The binder covers a mostly helical patch on a DUF1330 domain-containing protein. A proline lies at the centre of the patch, with acidic residues to either side, and a neighbouring loop adds a hydrophobic edge.

Target sequence: MPAAYALAHLHGRSPHPDVIEYLERIQATLDPFHGRFLIHGDTLEVVEGEWPGSVVLIEFPGGMADAREWYASPAYQDILALRTDHTDGDVILADGVGPGYDPLERAEKLRSADPTGYAR

The binder is a nanobody (VHH), with this starting sequence: QWQLVESGGGLVQAGGSLRLSCTASGFTVSINTQAWYRQTAGNEREWVAFILPSGRIYYAKSVKGRFTISRDNAKNTVYLQMNSLKPEDTAVYYCATNVMRPRRPADRHWGQGTPVTVSS

Every structure and binding outcome here is predicted by computation, and none is measured. Residues are numbered sequentially along each chain, not by an antibody scheme.

At the start, the binder's Thr33, Ala35, Tyr37, Trp47 and Phe50 surround the target's central Pro74. On one side, CDR2 meets target Asp66 and Glu69 and the loop residues Pro32 and Phe33. On the other, CDR3 reaches target Tyr71, Ala72, Gln77, Asp78 and Leu80. Each mutant is made from, and compared with, the best design so far, called the incumbent.

The first mutant has arginine in place of Tyr58 in CDR2 and leucine in place of Asn98 in CDR3. The tyrosine rests on target Pro32 and Phe33, while the asparagine only grazes target Ala72, Ser73, Pro74 and Gln77. The result is a predicted gain, and both mutations are carried forward. Arg58 lies against target Pro32 and hydrogen-bonds to its backbone, and Leu98 settles onto target Pro74 and Gln77. Leucine plausibly fills a loosely occupied space with nonpolar surface, though the two contributions cannot be separated.

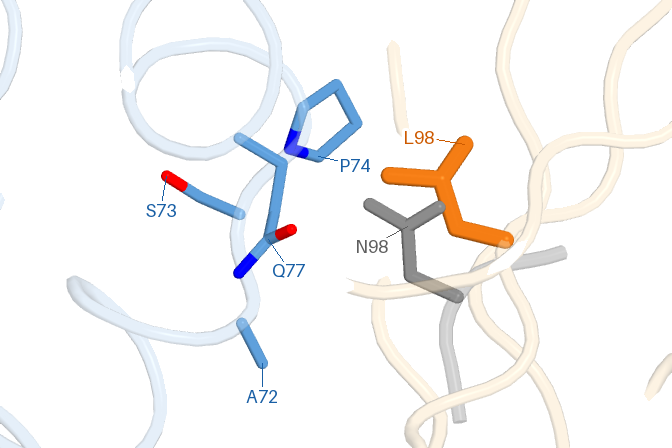
Leucine in place of Asn98 near target Ala72, Ser73, Pro74 and Gln77, with the old side chain gray, the new one orange and the target's residues blue. Only one of the repeated predictions is pictured each time, with dashes for its possible hydrogen bonds; the text counts only contacts that most of the models share.

Next come glutamines in place of Pro105 and Ala106 in CDR3. The proline touches target Leu80, and the alanine sits against target Gln77 with a backbone hydrogen bond. This pair is expected to reduce affinity and is dropped. Gln105 only brushes target Gln77, Gln106 finds no lasting partner, and the binder's Leu98 also loses Gln77. The compact original residues may hold the loop in a shape that fits the helix.

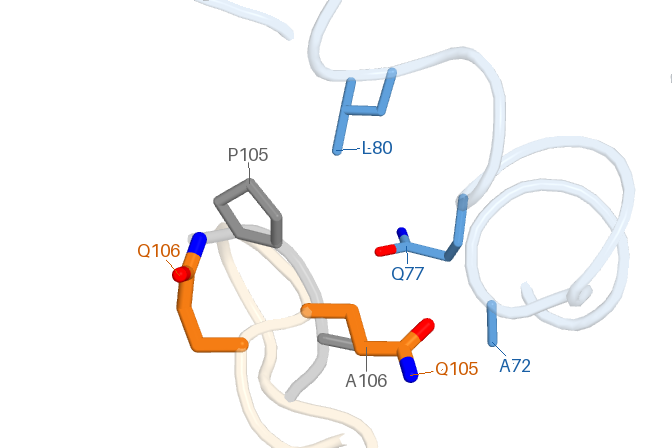
Glutamines in place of Pro105 and Ala106, with target Ala72, Gln77 and Leu80.

Another mutant puts lysine in place of Arg56 in CDR2 and tryptophan in place of Met100 in CDR3. The arginine touches target Phe33 and forms salt bridges with Asp66 and Glu69, and the methionine lies on target Tyr71 and Ala72. Binding is predicted to weaken, so the incumbent stays. Lys56 keeps only the bridge to target Asp66, and the binder's Phe50 loses target Phe33. Trp100 retains the methionine's partners and adds target Leu93. Either the thinner CDR2 contact or the bulk of the indole could be responsible.

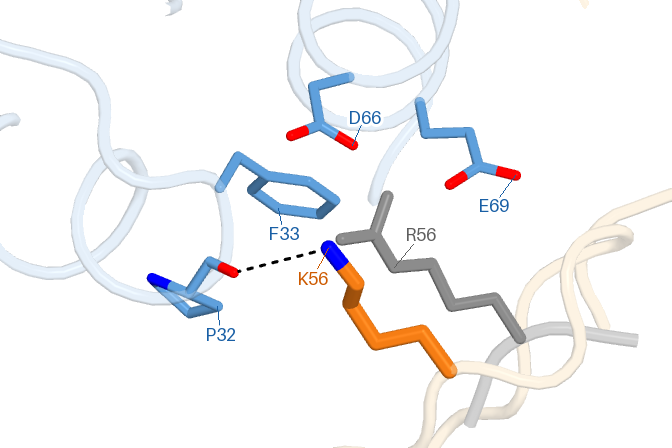
Lysine in place of Arg56, with target Pro32, Phe33, Asp66 and Glu69.

Isoleucine in place of Arg108 changes a CDR3 residue that forms a salt bridge with target Asp78. Predicted binding is essentially unchanged, and the arginine is retained. Ile108 makes only glancing contact with the aspartate, while the binder's Trp47 picks up target Pro74. The salt bridge seems to be worth little on balance, as is common when charged groups must shed water to pair.

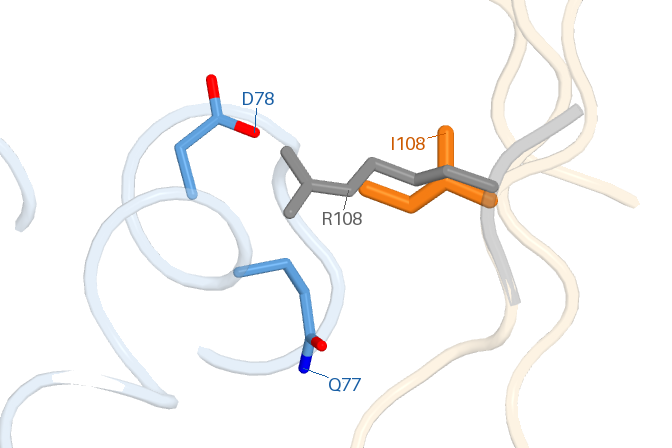
Isoleucine in place of Arg108, with target Gln77 and Asp78.

Asparagine in place of Ala35 in CDR1 comes with histidine in place of Phe50 in CDR2. Both original residues touch target Pro74, and the phenylalanine also meets target Phe33 and Ser73. The predicted loss is large, and neither mutation is kept. The mutant cannot be placed reliably on the target, so its contacts are unknown. Polar side chains probably make a poor lining for the pocket around the proline ring.

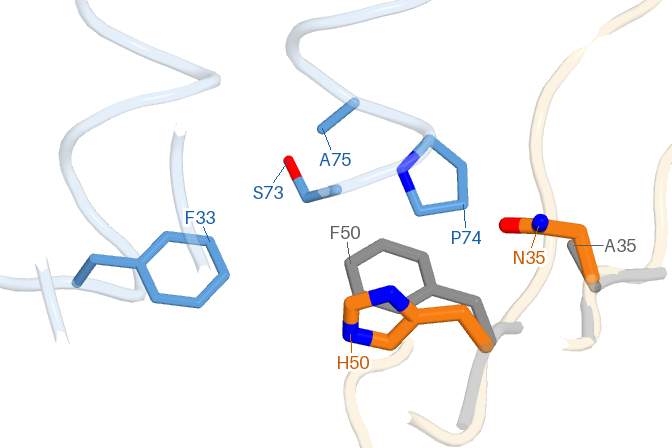
Histidine in place of Phe50 and asparagine in place of Ala35, laid onto the earlier design's pose, with target Phe33, Ser73, Pro74 and Ala75.

The next mutant carries glutamate in place of Leu98, which contacts target Pro74 and Gln77, and histidine in place of Arg108, the partner of target Asp78. It is expected to reduce affinity sharply and is set aside. Glu98 reaches the same residues as leucine, His108 only skims target Gln77 and Asp78, and the binder's Ala35 loses target Pro74. Since isoleucine showed the salt bridge to be dispensable, suspicion falls on glutamate, which would bury a negative charge against the proline and near an aspartate.

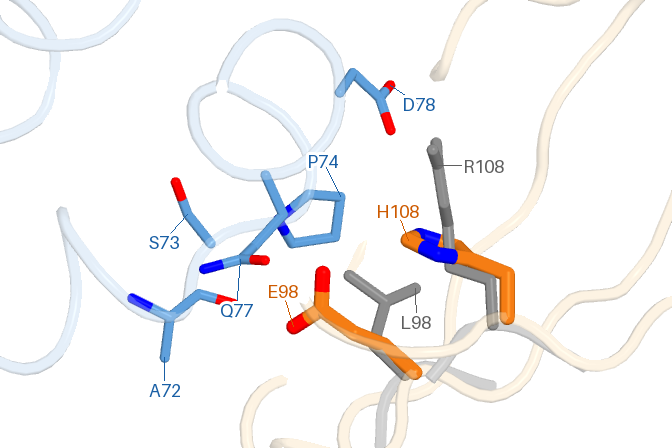
Glutamate in place of Leu98 and histidine in place of Arg108, with target Pro74, Gln77 and Asp78.

Serine in place of Arg56 is paired with tyrosine in place of Arg108. The first arginine engages target Phe33, Asp66 and Glu69, and the second target Asp78. Together the mutations are predicted to strengthen binding, and this mutant becomes the incumbent. Ser56 hydrogen-bonds to target Glu69. Tyr108 lies against target Gln77 and hydrogen-bonds to the Asp78 side chain and the backbone of both residues. A ring that combines packing with hydrogen bonding may suit this helix better than a flexible charge.

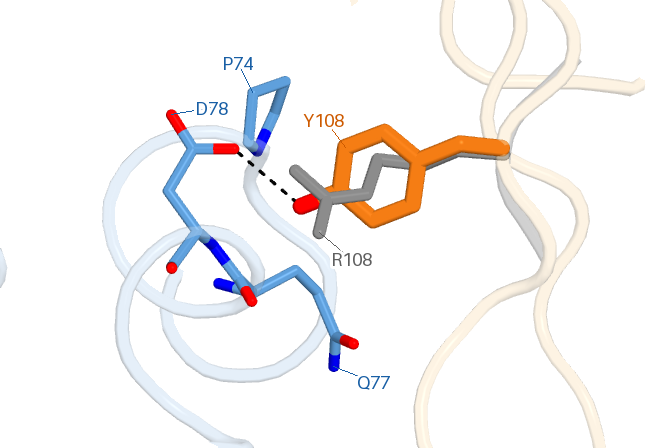
Tyrosine in place of Arg108, with target Pro74, Gln77 and Asp78.

Arginine in place of Tyr108 then exchanges the ring on target Gln77 and Asp78 while leaving the binder's Ser56 alone. This brings a predicted loss, so tyrosine stays. Arg108 offers only its salt bridge to target Asp78. The comparison isolates a benefit of tyrosine, probably from its closer fit to the helix, but leaves the serine's own value open.

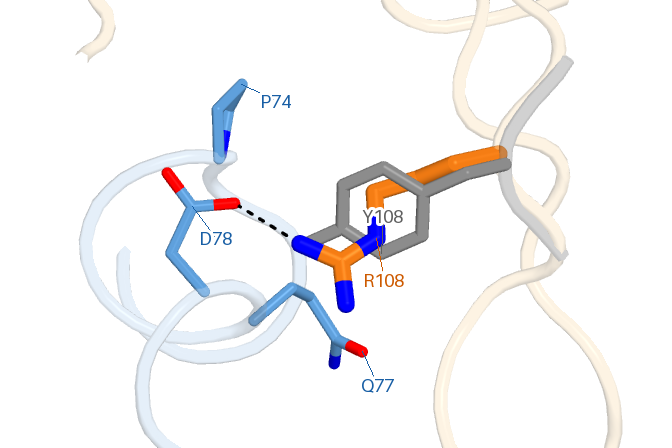
Arginine in place of Tyr108, with target Pro74, Gln77 and Asp78.

A CDR2 mutant has tyrosine in place of Phe50, which touches target Phe33, Ser73 and Pro74, and glycine in place of Ser56, which bonds to target Glu69. Affinity is expected to fall, and the incumbent stands. Tyr50 keeps target Ser73 and Pro74, but both it and the binder's Arg58 lose target Phe33. Gly56 makes no consistent contact. The added hydroxyl may shift the ring, while glycine gives up a hydrogen bond and may loosen the loop.

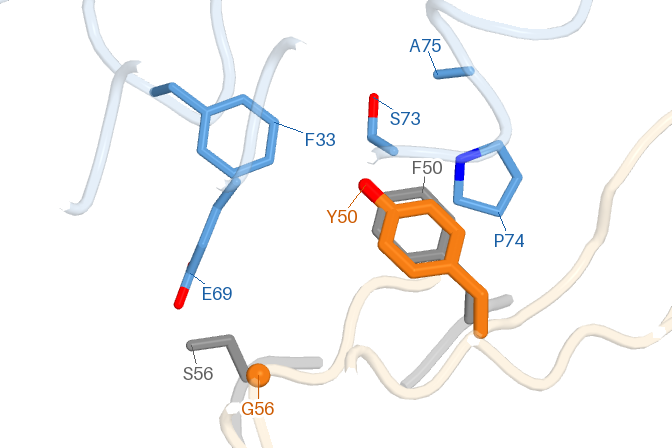
Tyrosine in place of Phe50 and glycine in place of Ser56, with target Phe33, Glu69, Ser73 and Pro74.

The same positions, starting from the same contacts, next take asparagine in place of Phe50 and lysine in place of Ser56. Binding is predicted to weaken greatly, and both are discarded. No dependable binding arrangement emerges, so contacts cannot explain the result. Both mutants with a smaller, polar residue at position 50 fare very poorly, which points to a need for the phenyl ring, although neither changes it alone.

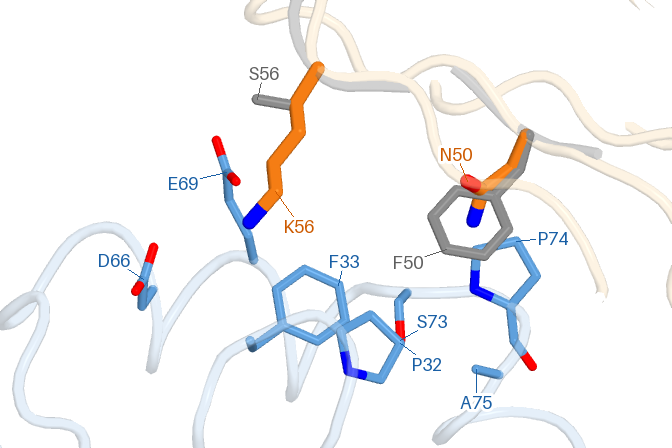
Asparagine in place of Phe50 and lysine in place of Ser56, laid onto the earlier design's pose, with target Phe33, Asp66, Glu69 and Pro74.

Leucine in place of Pro105 alters the CDR3 contact with target Leu80. The prediction is about level, and proline remains. Leu105 keeps target Leu80 and adds Ala81 to no evident advantage. Proline's rigidity thus appears unnecessary, and the earlier glutamine pair more likely suffered from polarity here or from the change at position 106.

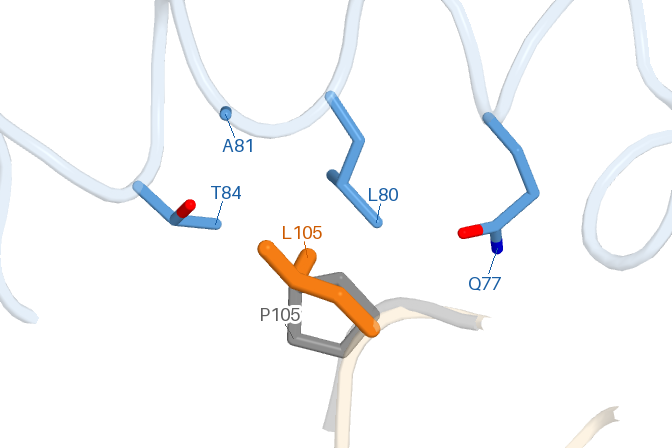
Leucine in place of Pro105, with target Gln77, Leu80, Ala81 and Thr84.

Threonine in place of Met100 is combined with asparagine in place of Tyr108. The methionine now spans target Tyr71, Ala72 and Gln77, and the tyrosine holds target Gln77 and Asp78. A large predicted loss leaves the incumbent unchanged. The modelled complex is too uncertain to assign contacts, but shortening both side chains may remove much of CDR3's hold on the helix.

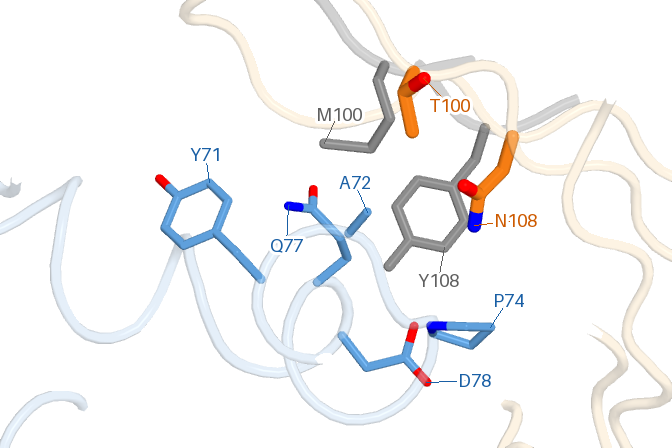
Asparagine in place of Tyr108 and threonine in place of Met100, with target Tyr71, Ala72, Gln77 and Asp78.

Valine in place of Arg58 changes a CDR2 residue that touches target Pro32 and Phe33 and hydrogen-bonds to the proline's backbone. The mutation is expected to enhance affinity and joins the incumbent. Val58 contacts only target Pro32, but the binder's Phe50 gains target Ala75 and its Leu52 gains target Phe33. A compact hydrophobic side chain may let these neighbours sit closer, outweighing the lost hydrogen bond.

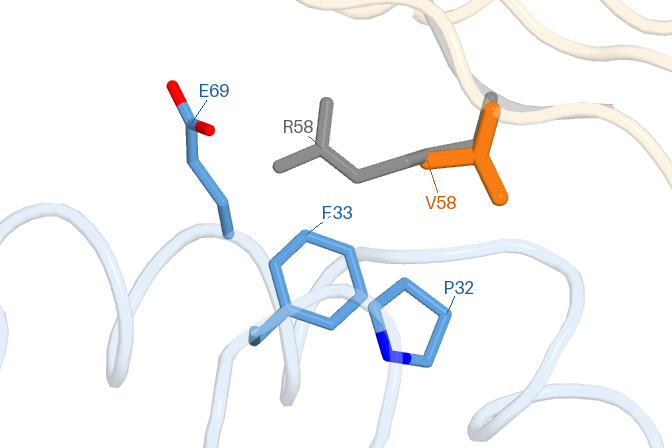
Valine in place of Arg58, with target Pro32, Phe33 and Glu69.

The following mutant has threonine in place of Leu52, a CDR2 residue lying on target Phe33 and Glu69, and histidine in place of Tyr108, on target Gln77 and Asp78. It is predicted to weaken binding and is not kept. Thr52 retains both partners and hydrogen-bonds to target Glu69, which gains contacts with the binder's Pro53 and Ser54 backbone but loses Ser56. His108 has no stable contact, and the binder's Tyr37 lets go of target Asp78. Leaving that aspartate unengaged is a likely cost, though threonine's effect is not isolated.

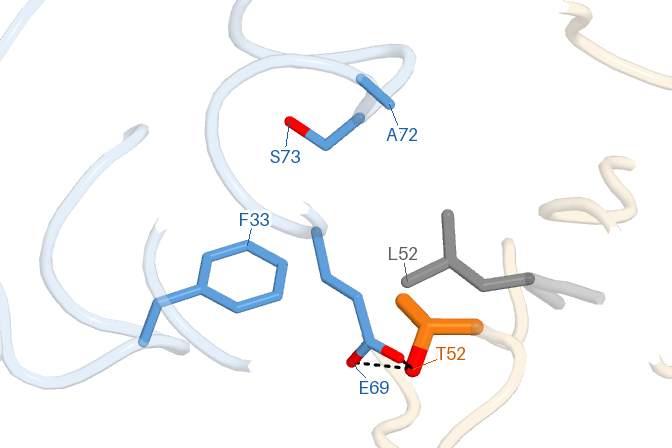
Threonine in place of Leu52, with target Phe33, Glu69, Ala72 and Ser73.

Arginine in place of Tyr108 recurs, now in the binder carrying Val58, where the ring still bonds to target Gln77 and Asp78. The outcome is a predicted loss, and tyrosine is retained. This time Arg108 rests against target Gln77 and bonds to its backbone, besides bridging to Asp78. Such similar contacts explain the difference only partly, but the stiffer ring may pay less to hold its position.

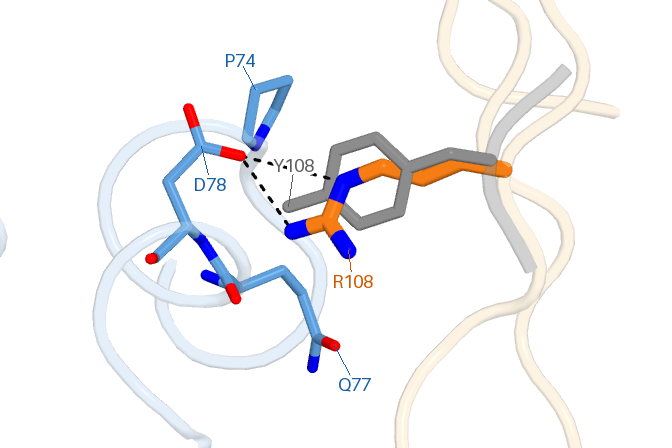
Arginine in place of Tyr108, beside target Pro74, Gln77 and Asp78.

Threonine in place of Met100 also appears with glutamine in place of Tyr108. Between them, the original residues cover target Tyr71, Ala72, Gln77 and Asp78. The pair is expected to reduce affinity greatly and is rejected. Thr100 scarcely reaches target Ala72, and Gln108 is only in marginal contact with target Asp78. As with the asparagine version, lost packing along the helix is the probable cause, with each mutation's share unknown.

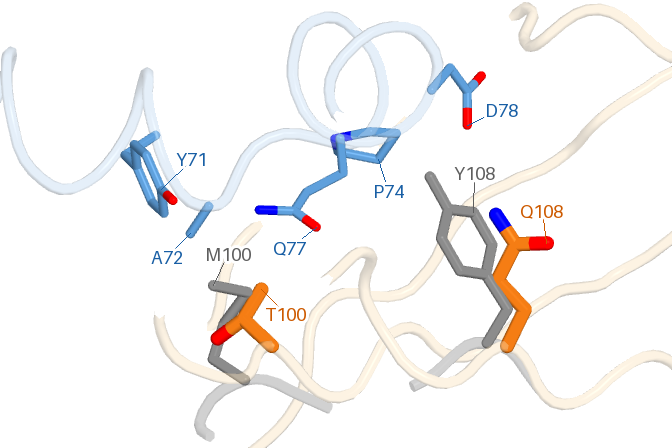
Glutamine in place of Tyr108 and threonine in place of Met100, with target Tyr71, Ala72, Gln77 and Asp78.

The best design overall has serine in place of Arg56, valine in place of Tyr58, leucine in place of Asn98 and tyrosine in place of Arg108. It shows a large predicted gain over the start, and its interface is modelled with confidence.

Final sequence: QWQLVESGGGLVQAGGSLRLSCTASGFTVSINTQAWYRQTAGNEREWVAFILPSGSIVYAKSVKGRFTISRDNAKNTVYLQMNSLKPEDTAVYYCATLVMRPRRPADYHWGQGTPVTVSS

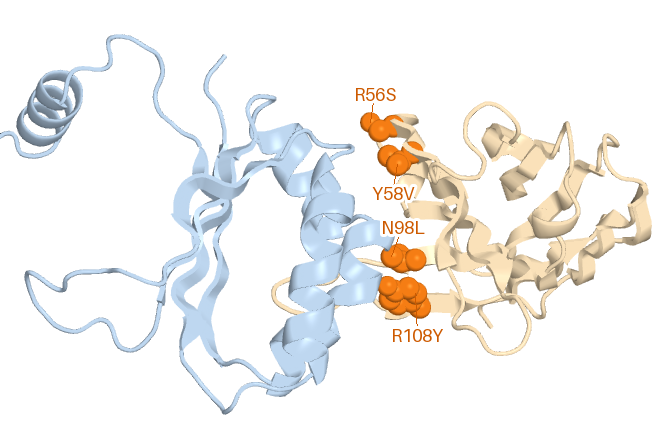
The whole final complex, with the target pale blue, the binder pale orange and the side chains that differ from the start as orange spheres.

The predictions favor a largely nonpolar pocket around target Pro74, built from the binder's Thr33, Tyr37, Phe50 and Leu98, with Trp47 alongside on target Ala75. Along the helix, they favor Tyr108 for its packing and hydrogen bonds at target Gln77 and Asp78, supported by the binder's Tyr37. The best design also keeps the long, flexible Met100 and the backbone hydrogen bond of Ala106, while position 105 accepts proline or leucine. In CDR2, the favored combination is a compact hydrophobic Val58 on target Pro32, Leu52 on target Phe33, and serines at 54 and 56 bonding to target Glu69.

The predictions disfavor polar or charged replacements at binder positions 35, 50 and 98, glutamines at 105 and 106, and smaller polar residues at 100 and 108 together, although all of these warnings rest on paired mutations. Despite the target's acidic residues, they favor close packing and neutral hydrogen-bond partners, and the best modelled interface has no salt bridge.